# Nanobody replacements against an HxlR family transcriptional regulator

A phenylalanine on a helix is the lone aromatic residue of this site, which also includes charged side chains, short strands and a proline-rich loop. The target is an HxlR family transcriptional regulator from the Terrabacteria group, and the binder is a nanobody.

Target sequence: MTGRWGALIIAALVPGPVRFSGLHRQIGGISQKMLSQYLKSLVRYGLVERLVEPTVPPQVTYRLTPLGRSLAEQLCALLGWFGANTAELEAARQRHDATDSPSR

Starting nanobody: QVQLVESGGGLVQPGGSLRLSCAASGFILSKYITTWVRQAPGKGPEWIAVIDTDGKTNRTDSTKGRFTISRDNAKNTLYLQMTSLKPEDTALYYCAKTDDDGGDDLDTYRGPGTQVTVSS

A model of the two together, with the target as the first chain:
Amino acid sequence: MTGRWGALIIAALVPGPVRFSGLHRQIGGISQKMLSQYLKSLVRYGLVERLVEPTVPPQVTYRLTPLGRSLAEQLCALLGWFGANTAELEAARQRHDATDSPSR
Amino acid sequence: QVQLVESGGGLVQPGGSLRLSCAASGFILSKYITTWVRQAPGKGPEWIAVIDTDGKTNRTDSTKGRFTISRDNAKNTLYLQMTSLKPEDTALYYCAKTDDDGGDDLDTYRGPGTQVTVSS
Repeated sequence: MTGRWGALIIAALVPGPVRFSGLHRQIGGISQKMLSQYLKSLVRYGLVERLVEPTVPPQVTYRLTPLGRSLAEQLCALLGWFGANTAELEAARQRHDATDSPSR
Repeated sequence: QVQLVESGGGLVQPGGSLRLSCAASGFILSKYITTWVRQAPGKGPEWIAVIDTDGKTNRTDSTKGRFTISRDNAKNTLYLQMTSLKPEDTALYYCAKTDDDGGDDLDTYRGPGTQVTVSS
């Protein structure tokens, strides 16, 4: 579950349970078929729970399991590291590119 | 062609038991979310129990554990075991299948229902 879509789905579920169409709208560029495949995989690995809500007709929502929430915390920490270090990363890239640029 | 046919209803005295059956044809029950719903006279429909594609079940608290949903995949049949029946359980009971097609407005097909009447 290390693909781009898996991370985006997990992140979209951090605020709380979401219906399929809500996830589809929130994650731009993913097809319904791809979303279904990733959700099935996330459920199979115990990162996401599929809930059948007590309505007529039944409604299906998805939420993070405790393990899925633990993974979401690691993803958020990683994104936070990149956010905190963006200026330093960009400065290093520019120093590298400036060295290459003078050689031609 | 998709069909759901309920049976097993009838007149029963308080405290009695019934097992409702829902025979499915034209589709495989275990590929869908399947439910039992009841509708009492003058009331809106009430969700009773659901069984998901993986066999997990959920049921309403309002029946206080007296009703149990099950599925026999070999017979393609859904069941509702009802015990300790009370007059307030009198209703039309029907089964429904709901497509898990990835949308919020899931398509649902119901059967015509079987009447359960609990009266002394």

Every structure and outcome here came from a computer model's assessment of the interface, and none was measured. Numbering runs sequentially along each chain, without an antibody scheme. Each trial was made on the best design so far, the incumbent, and compared with it.

## Trial 1: V50H

Histidine replaced V50 in CDR2 of the starting nanobody, which the model could not place reliably on the target. The variant outperformed the start in silico and became the incumbent. Binder H50 rested against target V52, so the flat ring may have supplied a packing surface that valine lacked.

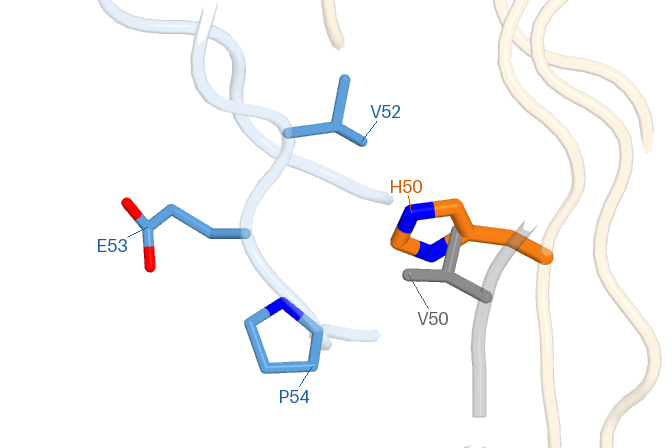
V50H near target V52, E53 and P54, with the old side chain gray, the new one orange and target residues blue. Throughout, dashed lines are the polar contacts of just the one model drawn; the text goes by what most predictions agree on, which may be fewer bonds.

## Trial 2: D52V

Binder D52 in CDR2, which formed a salt bridge with target R50 and packed against target V52, became valine. Binding was predicted to be weaker, and no dependable pose remained. Valine can pack but cannot pair with arginine, which probably explained the loss.

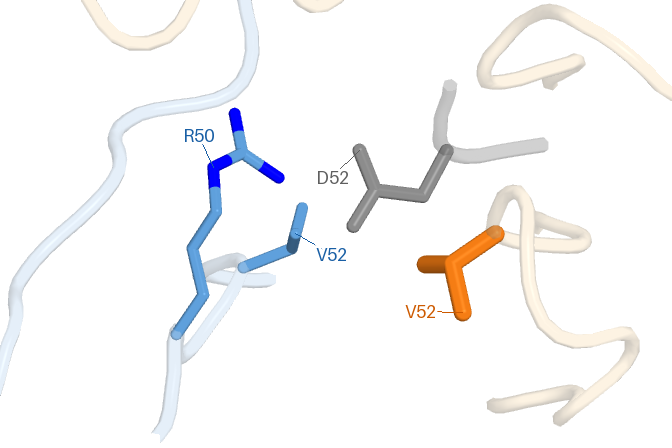
Binder D52V beside target R50 and V52.

## Trial 3: G103R and D104I

Two CDR3 residues changed together. G103 had shared a backbone hydrogen bond with target P58, while D104 had a salt bridge with target R19 and a hydrogen bond to target S21. The pair was computed to be strongly unfavorable, leaving the binding mode uncertain. Crowding at the glycine or loss of the carboxylate could have been responsible.

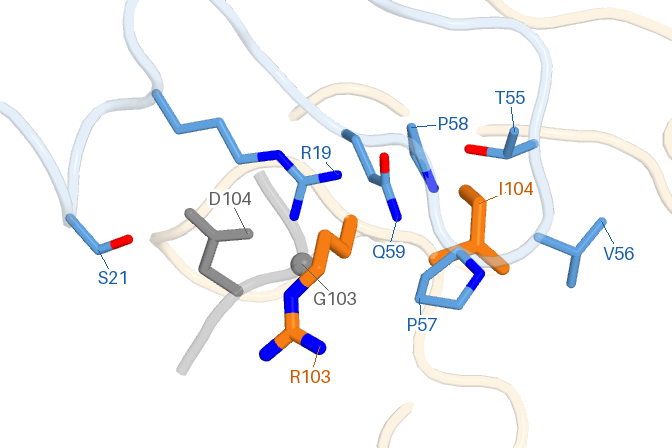
G103R and D104I laid onto the earlier pose, near target R19, S21 and P58.

## Trial 4: T98I and D100W

In CDR3, T98 had leaned on target P58, and D100 had a salt bridge with target K40 plus a backbone hydrogen bond to target R50. With both replaced, the nanobody was far less likely to bind, by the model. No credible complex emerged. Added bulk was a plausible cause, though neither replacement could be singled out.

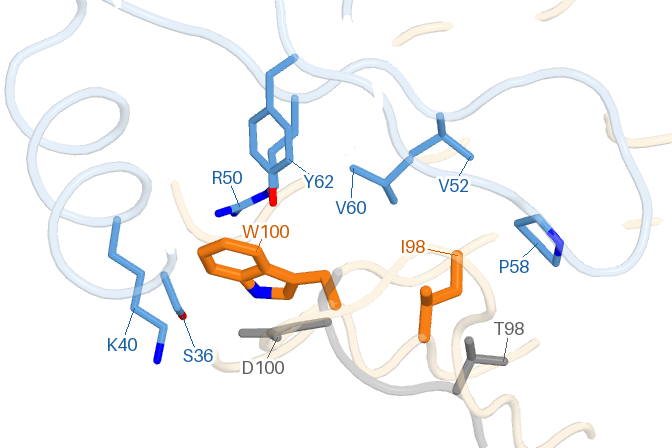
T98I and D100W with target K40, R50 and P58.

## Trial 5: T98F

Binder T98, lying against target P58, now changed alone to phenylalanine. The variant underperformed in silico and could not be positioned with confidence. Aromatic rings often stack well on proline, but this spot may have had room only for something smaller.

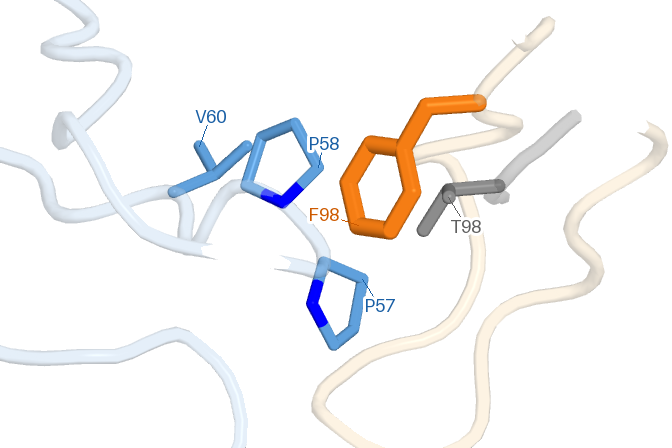
T98F beside target P57, P58 and V60.

## Trial 6: H50Y

Tyrosine took the place of binder H50, which had touched target V52. This nanobody was predicted to bind more weakly, and its placement was unreliable. Since histidine beat both valine and tyrosine, a compact polar ring seemed the best fit of the three.

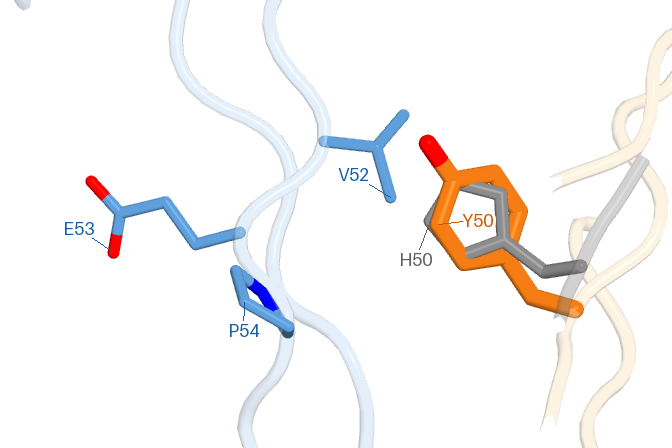
H50Y near target V52, E53 and P54.

## Trial 7: G102M and T108I

Before these CDR3 replacements, G102 had grazed target P58 and V60, and T108 had packed against target P57. The combination was computed to be unfavorable. Binder M102 reached target F20 and S36, I108 kept the proline contact, and binder D104 gained a hydrogen bond to the backbone of target S21. These contacts did not explain the decline.

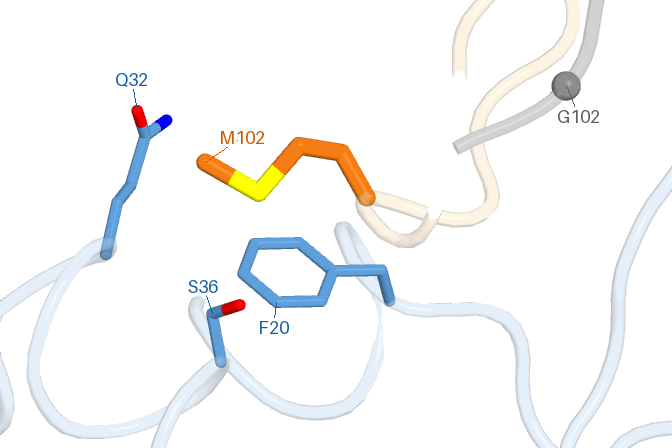
G102M near target F20, Q32 and S36, with the old binder laid onto the new pose.

## Trial 8: D101Y and D105T

Two CDR3 aspartates became neutral residues. D101 had sat against target F20, whereas D105 had no persistent partner. The variant was predicted to bind more tightly, and both replacements were carried forward.

Binder Y101 stayed on target F20 and added a hydrogen bond to target Q32, while binder T105 made no lasting contact. Removing a charge beside the phenyl ring may have helped, but the two contributions were not separated.

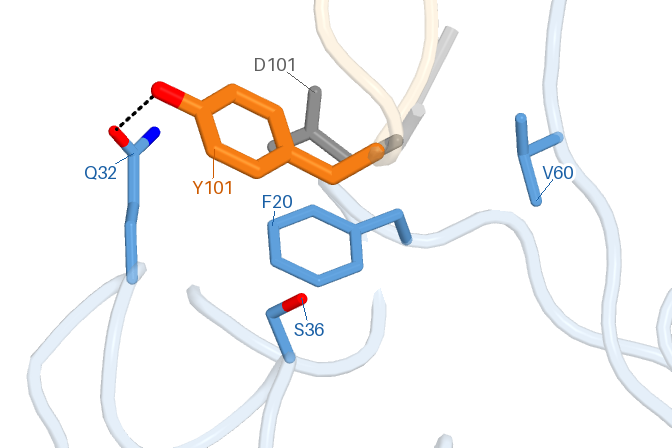
D101Y with target F20, Q32, S36 and V60.

## Trial 9: G102R

Arginine replaced binder G102, which had only brushed target P58 and V60. By the model, binding became less likely. Binder R102 packed against target F20 and hydrogen-bonded to target Q32, while binder Y101 left F20 for target L39, K40 and R50. Binder D100 lost its bridge to target K40, and binder D52 its packing on target V52. The long side chain apparently gained contacts at the expense of better ones.

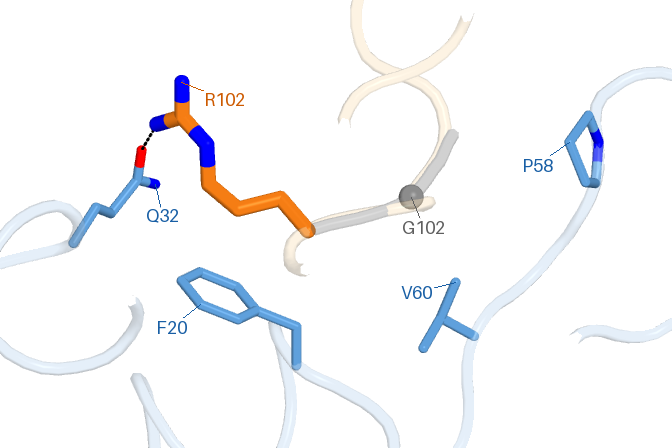
G102R near target F20, Q32, P58 and V60.

## Trial 10: Y101N

Binder Y101, which touched target F20 and hydrogen-bonded to target Q32, became asparagine. The replacement was computed to be favorable and joined the incumbent. N101 retained the F20 contact and hydrogen-bonded to target S36 instead. An aromatic ring was evidently unnecessary, and the smaller neutral side chain may have fitted more easily.

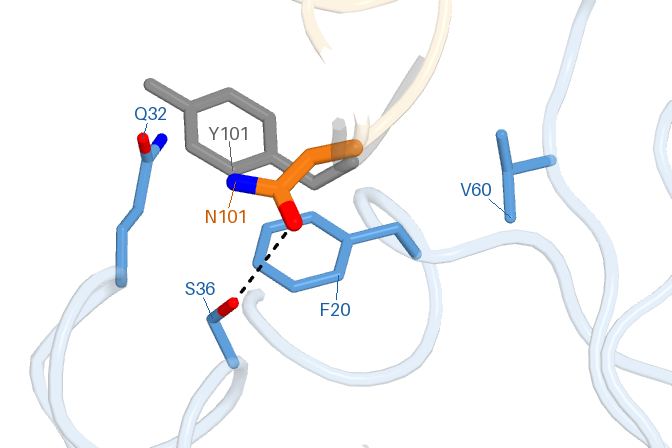
Y101N beside target F20, Q32 and S36.

## Trial 11: T108I

Binder T108, by now only skimming target P57, changed to isoleucine on its own. The variant underperformed by a wide margin in silico, with no trustworthy pose. So light a contact did not account for this, although the threonine hydroxyl might have supported the shape of CDR3.

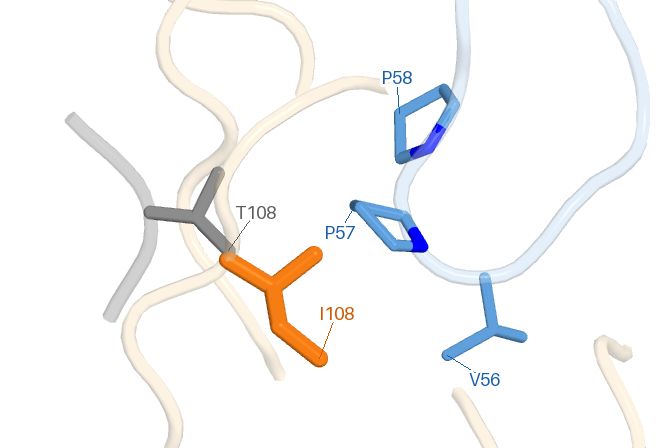
T108I laid onto the earlier pose, beside target V56, P57 and P58.

## Trial 12: G102W and G103S

Two adjacent CDR3 glycines were replaced. G102 had lightly touched target P58, Q59 and V60, and G103 had bonded to the backbone of P58. Predicted binding was much weaker.

The pose shifted, putting binder W102 against target K40, V43, R50 and Y62, and binder S103 against target F20. Despite new hydrogen bonds elsewhere, binder D100 lost its links to K40 and R50. As in the other trials at position 102, a large residue seemed poorly accommodated.

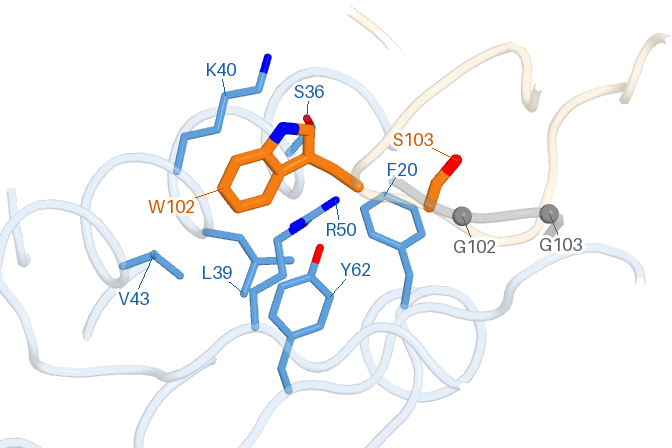
G102W and G103S near target F20, K40, R50 and Y62, with the old binder laid onto the new pose.

## Trial 13: I33W and D104Y

Aromatics replaced I33 in CDR1, which had packed against target V52 and P58, and binder D104, then hydrogen-bonded to target S21. The model rated this variant far less likely to bind and found no convincing placement. Either ring could have been too bulky for the existing fit.

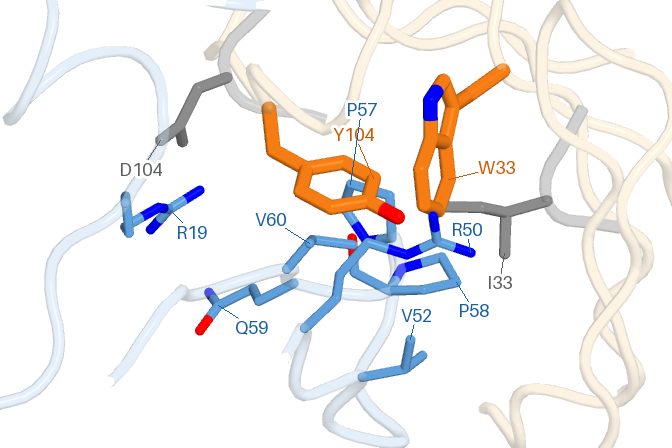
I33W and D104Y with target R19, V52, P58 and Q59.

## Trial 14: L106G

L106 in CDR3, which had no stable contact with the target, was trimmed to glycine. The variant was predicted to bind more tightly and became the incumbent. G106 had no steady partner either, but binder D100 gained a salt bridge with target R50, while binder N101 lost its hydrogen bond to target S36. The benefit was probably indirect, with glycine letting the loop settle differently.

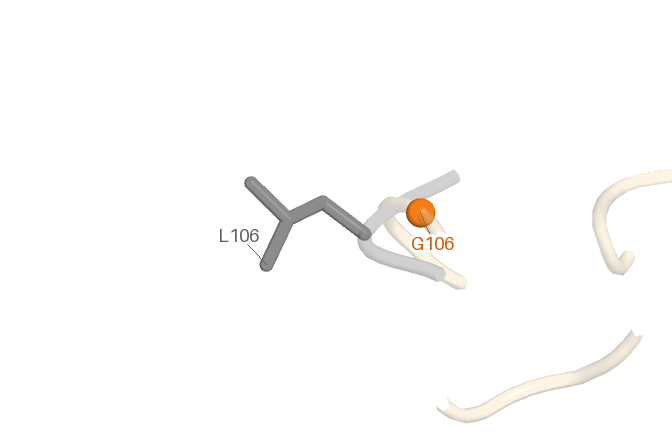
L106G, with no target residue close enough to be drawn.

## Trial 15: T53E and D104Y

T53 in CDR2 had just reached target R50. Binder D104 now had a salt bridge with target R19, a hydrogen bond to target S21 and contacts with target Q59. Replacing both was computed to be highly unfavorable.

Binder E53 paired with target R50, and binder Y104 lay against target F20, S21 and Q32. However, binder D100 lost its salt bridges and binder D52 came off target V52, suggesting that the new contacts were a poor trade for the old network.

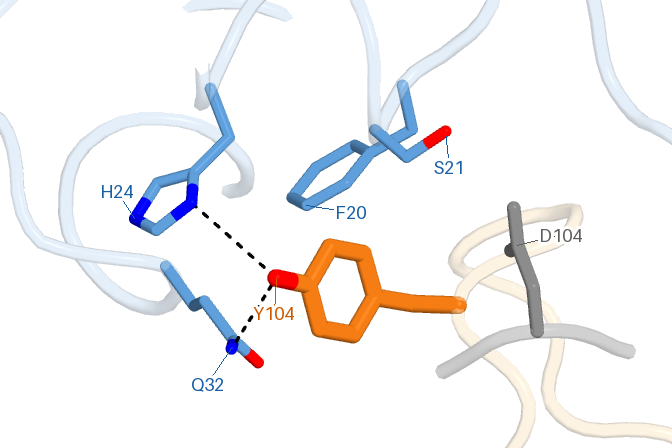
D104Y near target F20, S21, H24 and Q32, with the old binder laid onto the new pose.

## Trial 16: D100R

This replacement reversed the charge of binder D100, which had bridged to target K40 and R50. Predicted binding was essentially unchanged, and the incumbent stayed. Although close to those positive charges, R100 kept the backbone hydrogen bond to R50, packed along K40 and hydrogen-bonded to target S36. These contacts may have offset the repulsion.

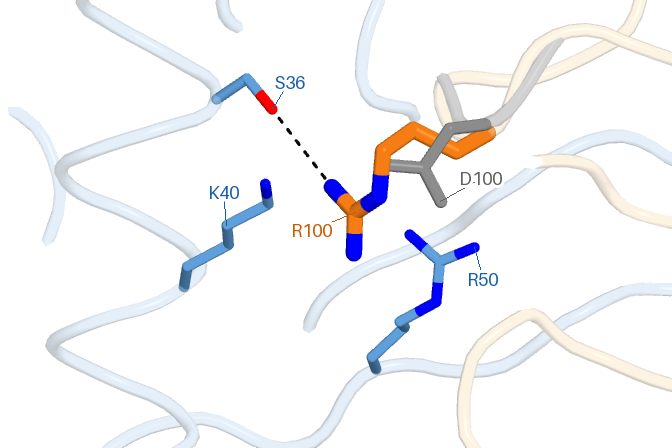
D100R beside target S36, K40 and R50.

## Trial 17: D52Y

Binder D52, paired with target R50 and resting on target V52, became tyrosine. The variant was predicted to bind far more weakly. Y52 kept the packing but lost the salt bridge. Binder I33 and H50 left target V52, and H50 and framework W47 rearranged along the proline-rich loop. Together with D52V, this suggested that packing could not substitute for the charge pair.

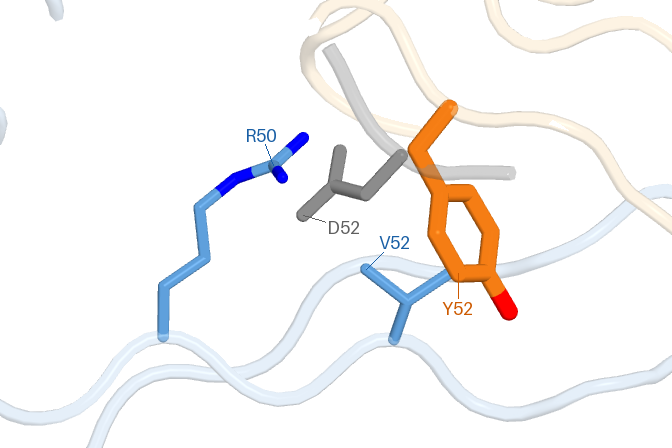
Binder D52Y beside target R50 and V52.

## Trial 18: G103R and D104Q

Binder G103 had made backbone hydrogen bonds with target P58 and Q59, and binder D104 had engaged target R19, S21 and Q59. The double replacement underperformed in silico. R103 instead touched target F20 and Q32, and Q104 touched target P57. Losing the original polar contacts was the likely cost.

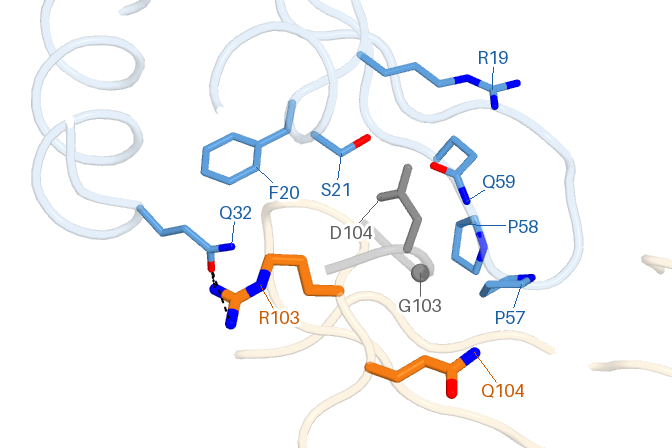
G103R and D104Q with target R19, F20, Q32, P57 and P58.

## Trial 19: N101M

Methionine replaced binder N101, which lay against target F20. The two designs performed about equally in silico, so asparagine stayed. M101 packed against target F20 and Q32, while binder D100 lost its bridge to target R50, and the effects may have cancelled.

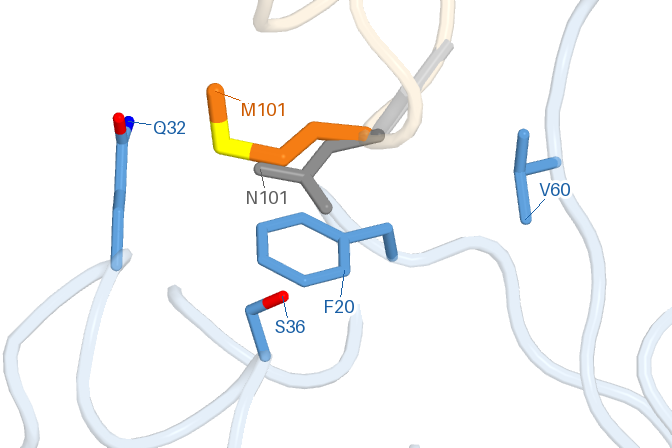
N101M near target F20, Q32, S36 and V60.

## The final design and what the target wants

The best design came from trial 14 and carried V50H, D101N, D105T and L106G. It far outperformed the start in silico, though confidence in its predicted interface was only moderate.

Final nanobody: QVQLVESGGGLVQPGGSLRLSCAASGFILSKYITTWVRQAPGKGPEWIAHIDTDGKTNRTDSTKGRFTISRDNAKNTLYLQMTSLKPEDTALYYCAKTDDNGGDTGDTYRGPGTQVTVSS

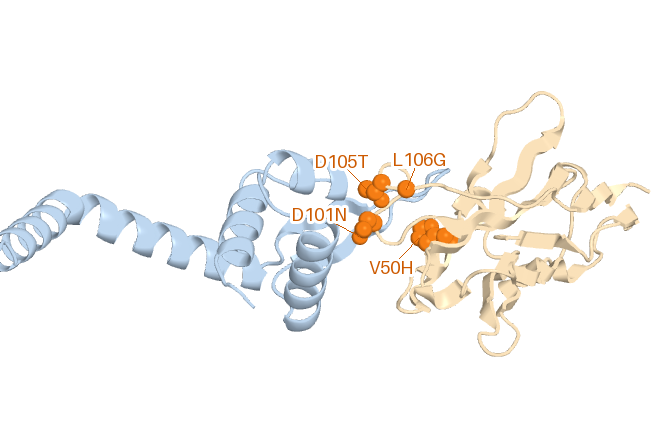
The whole final complex, with the target pale blue, the binder pale orange and side chains that differ from the start as orange spheres.

Along the target's strands, the predictions favored an aspartate at binder position 52 to pair with target R50, with binder H50 and I33 against target V52. The target's loop from P54 to P58 was met by framework V37 and W47 and by threonines at binder positions 98 and 108.

In CDR3, the predictions favored G103 for backbone bonding to target P58 and Q59, and D104 for target R19 and S21, although neither was replaced alone. Target F20 was covered by neutral binder residues, T105 and either asparagine or methionine at 101. Binder position 100 accepted aspartate or arginine, both keeping a backbone bond to target R50.

The modelled preference was for a compact CDR3 with glycines at 102, 103 and 106. The changes to avoid were loss of the acid at binder position 52, and probably at 104, and larger side chains in place of binder H50, T98, G102 or T108, even when they offered new contacts.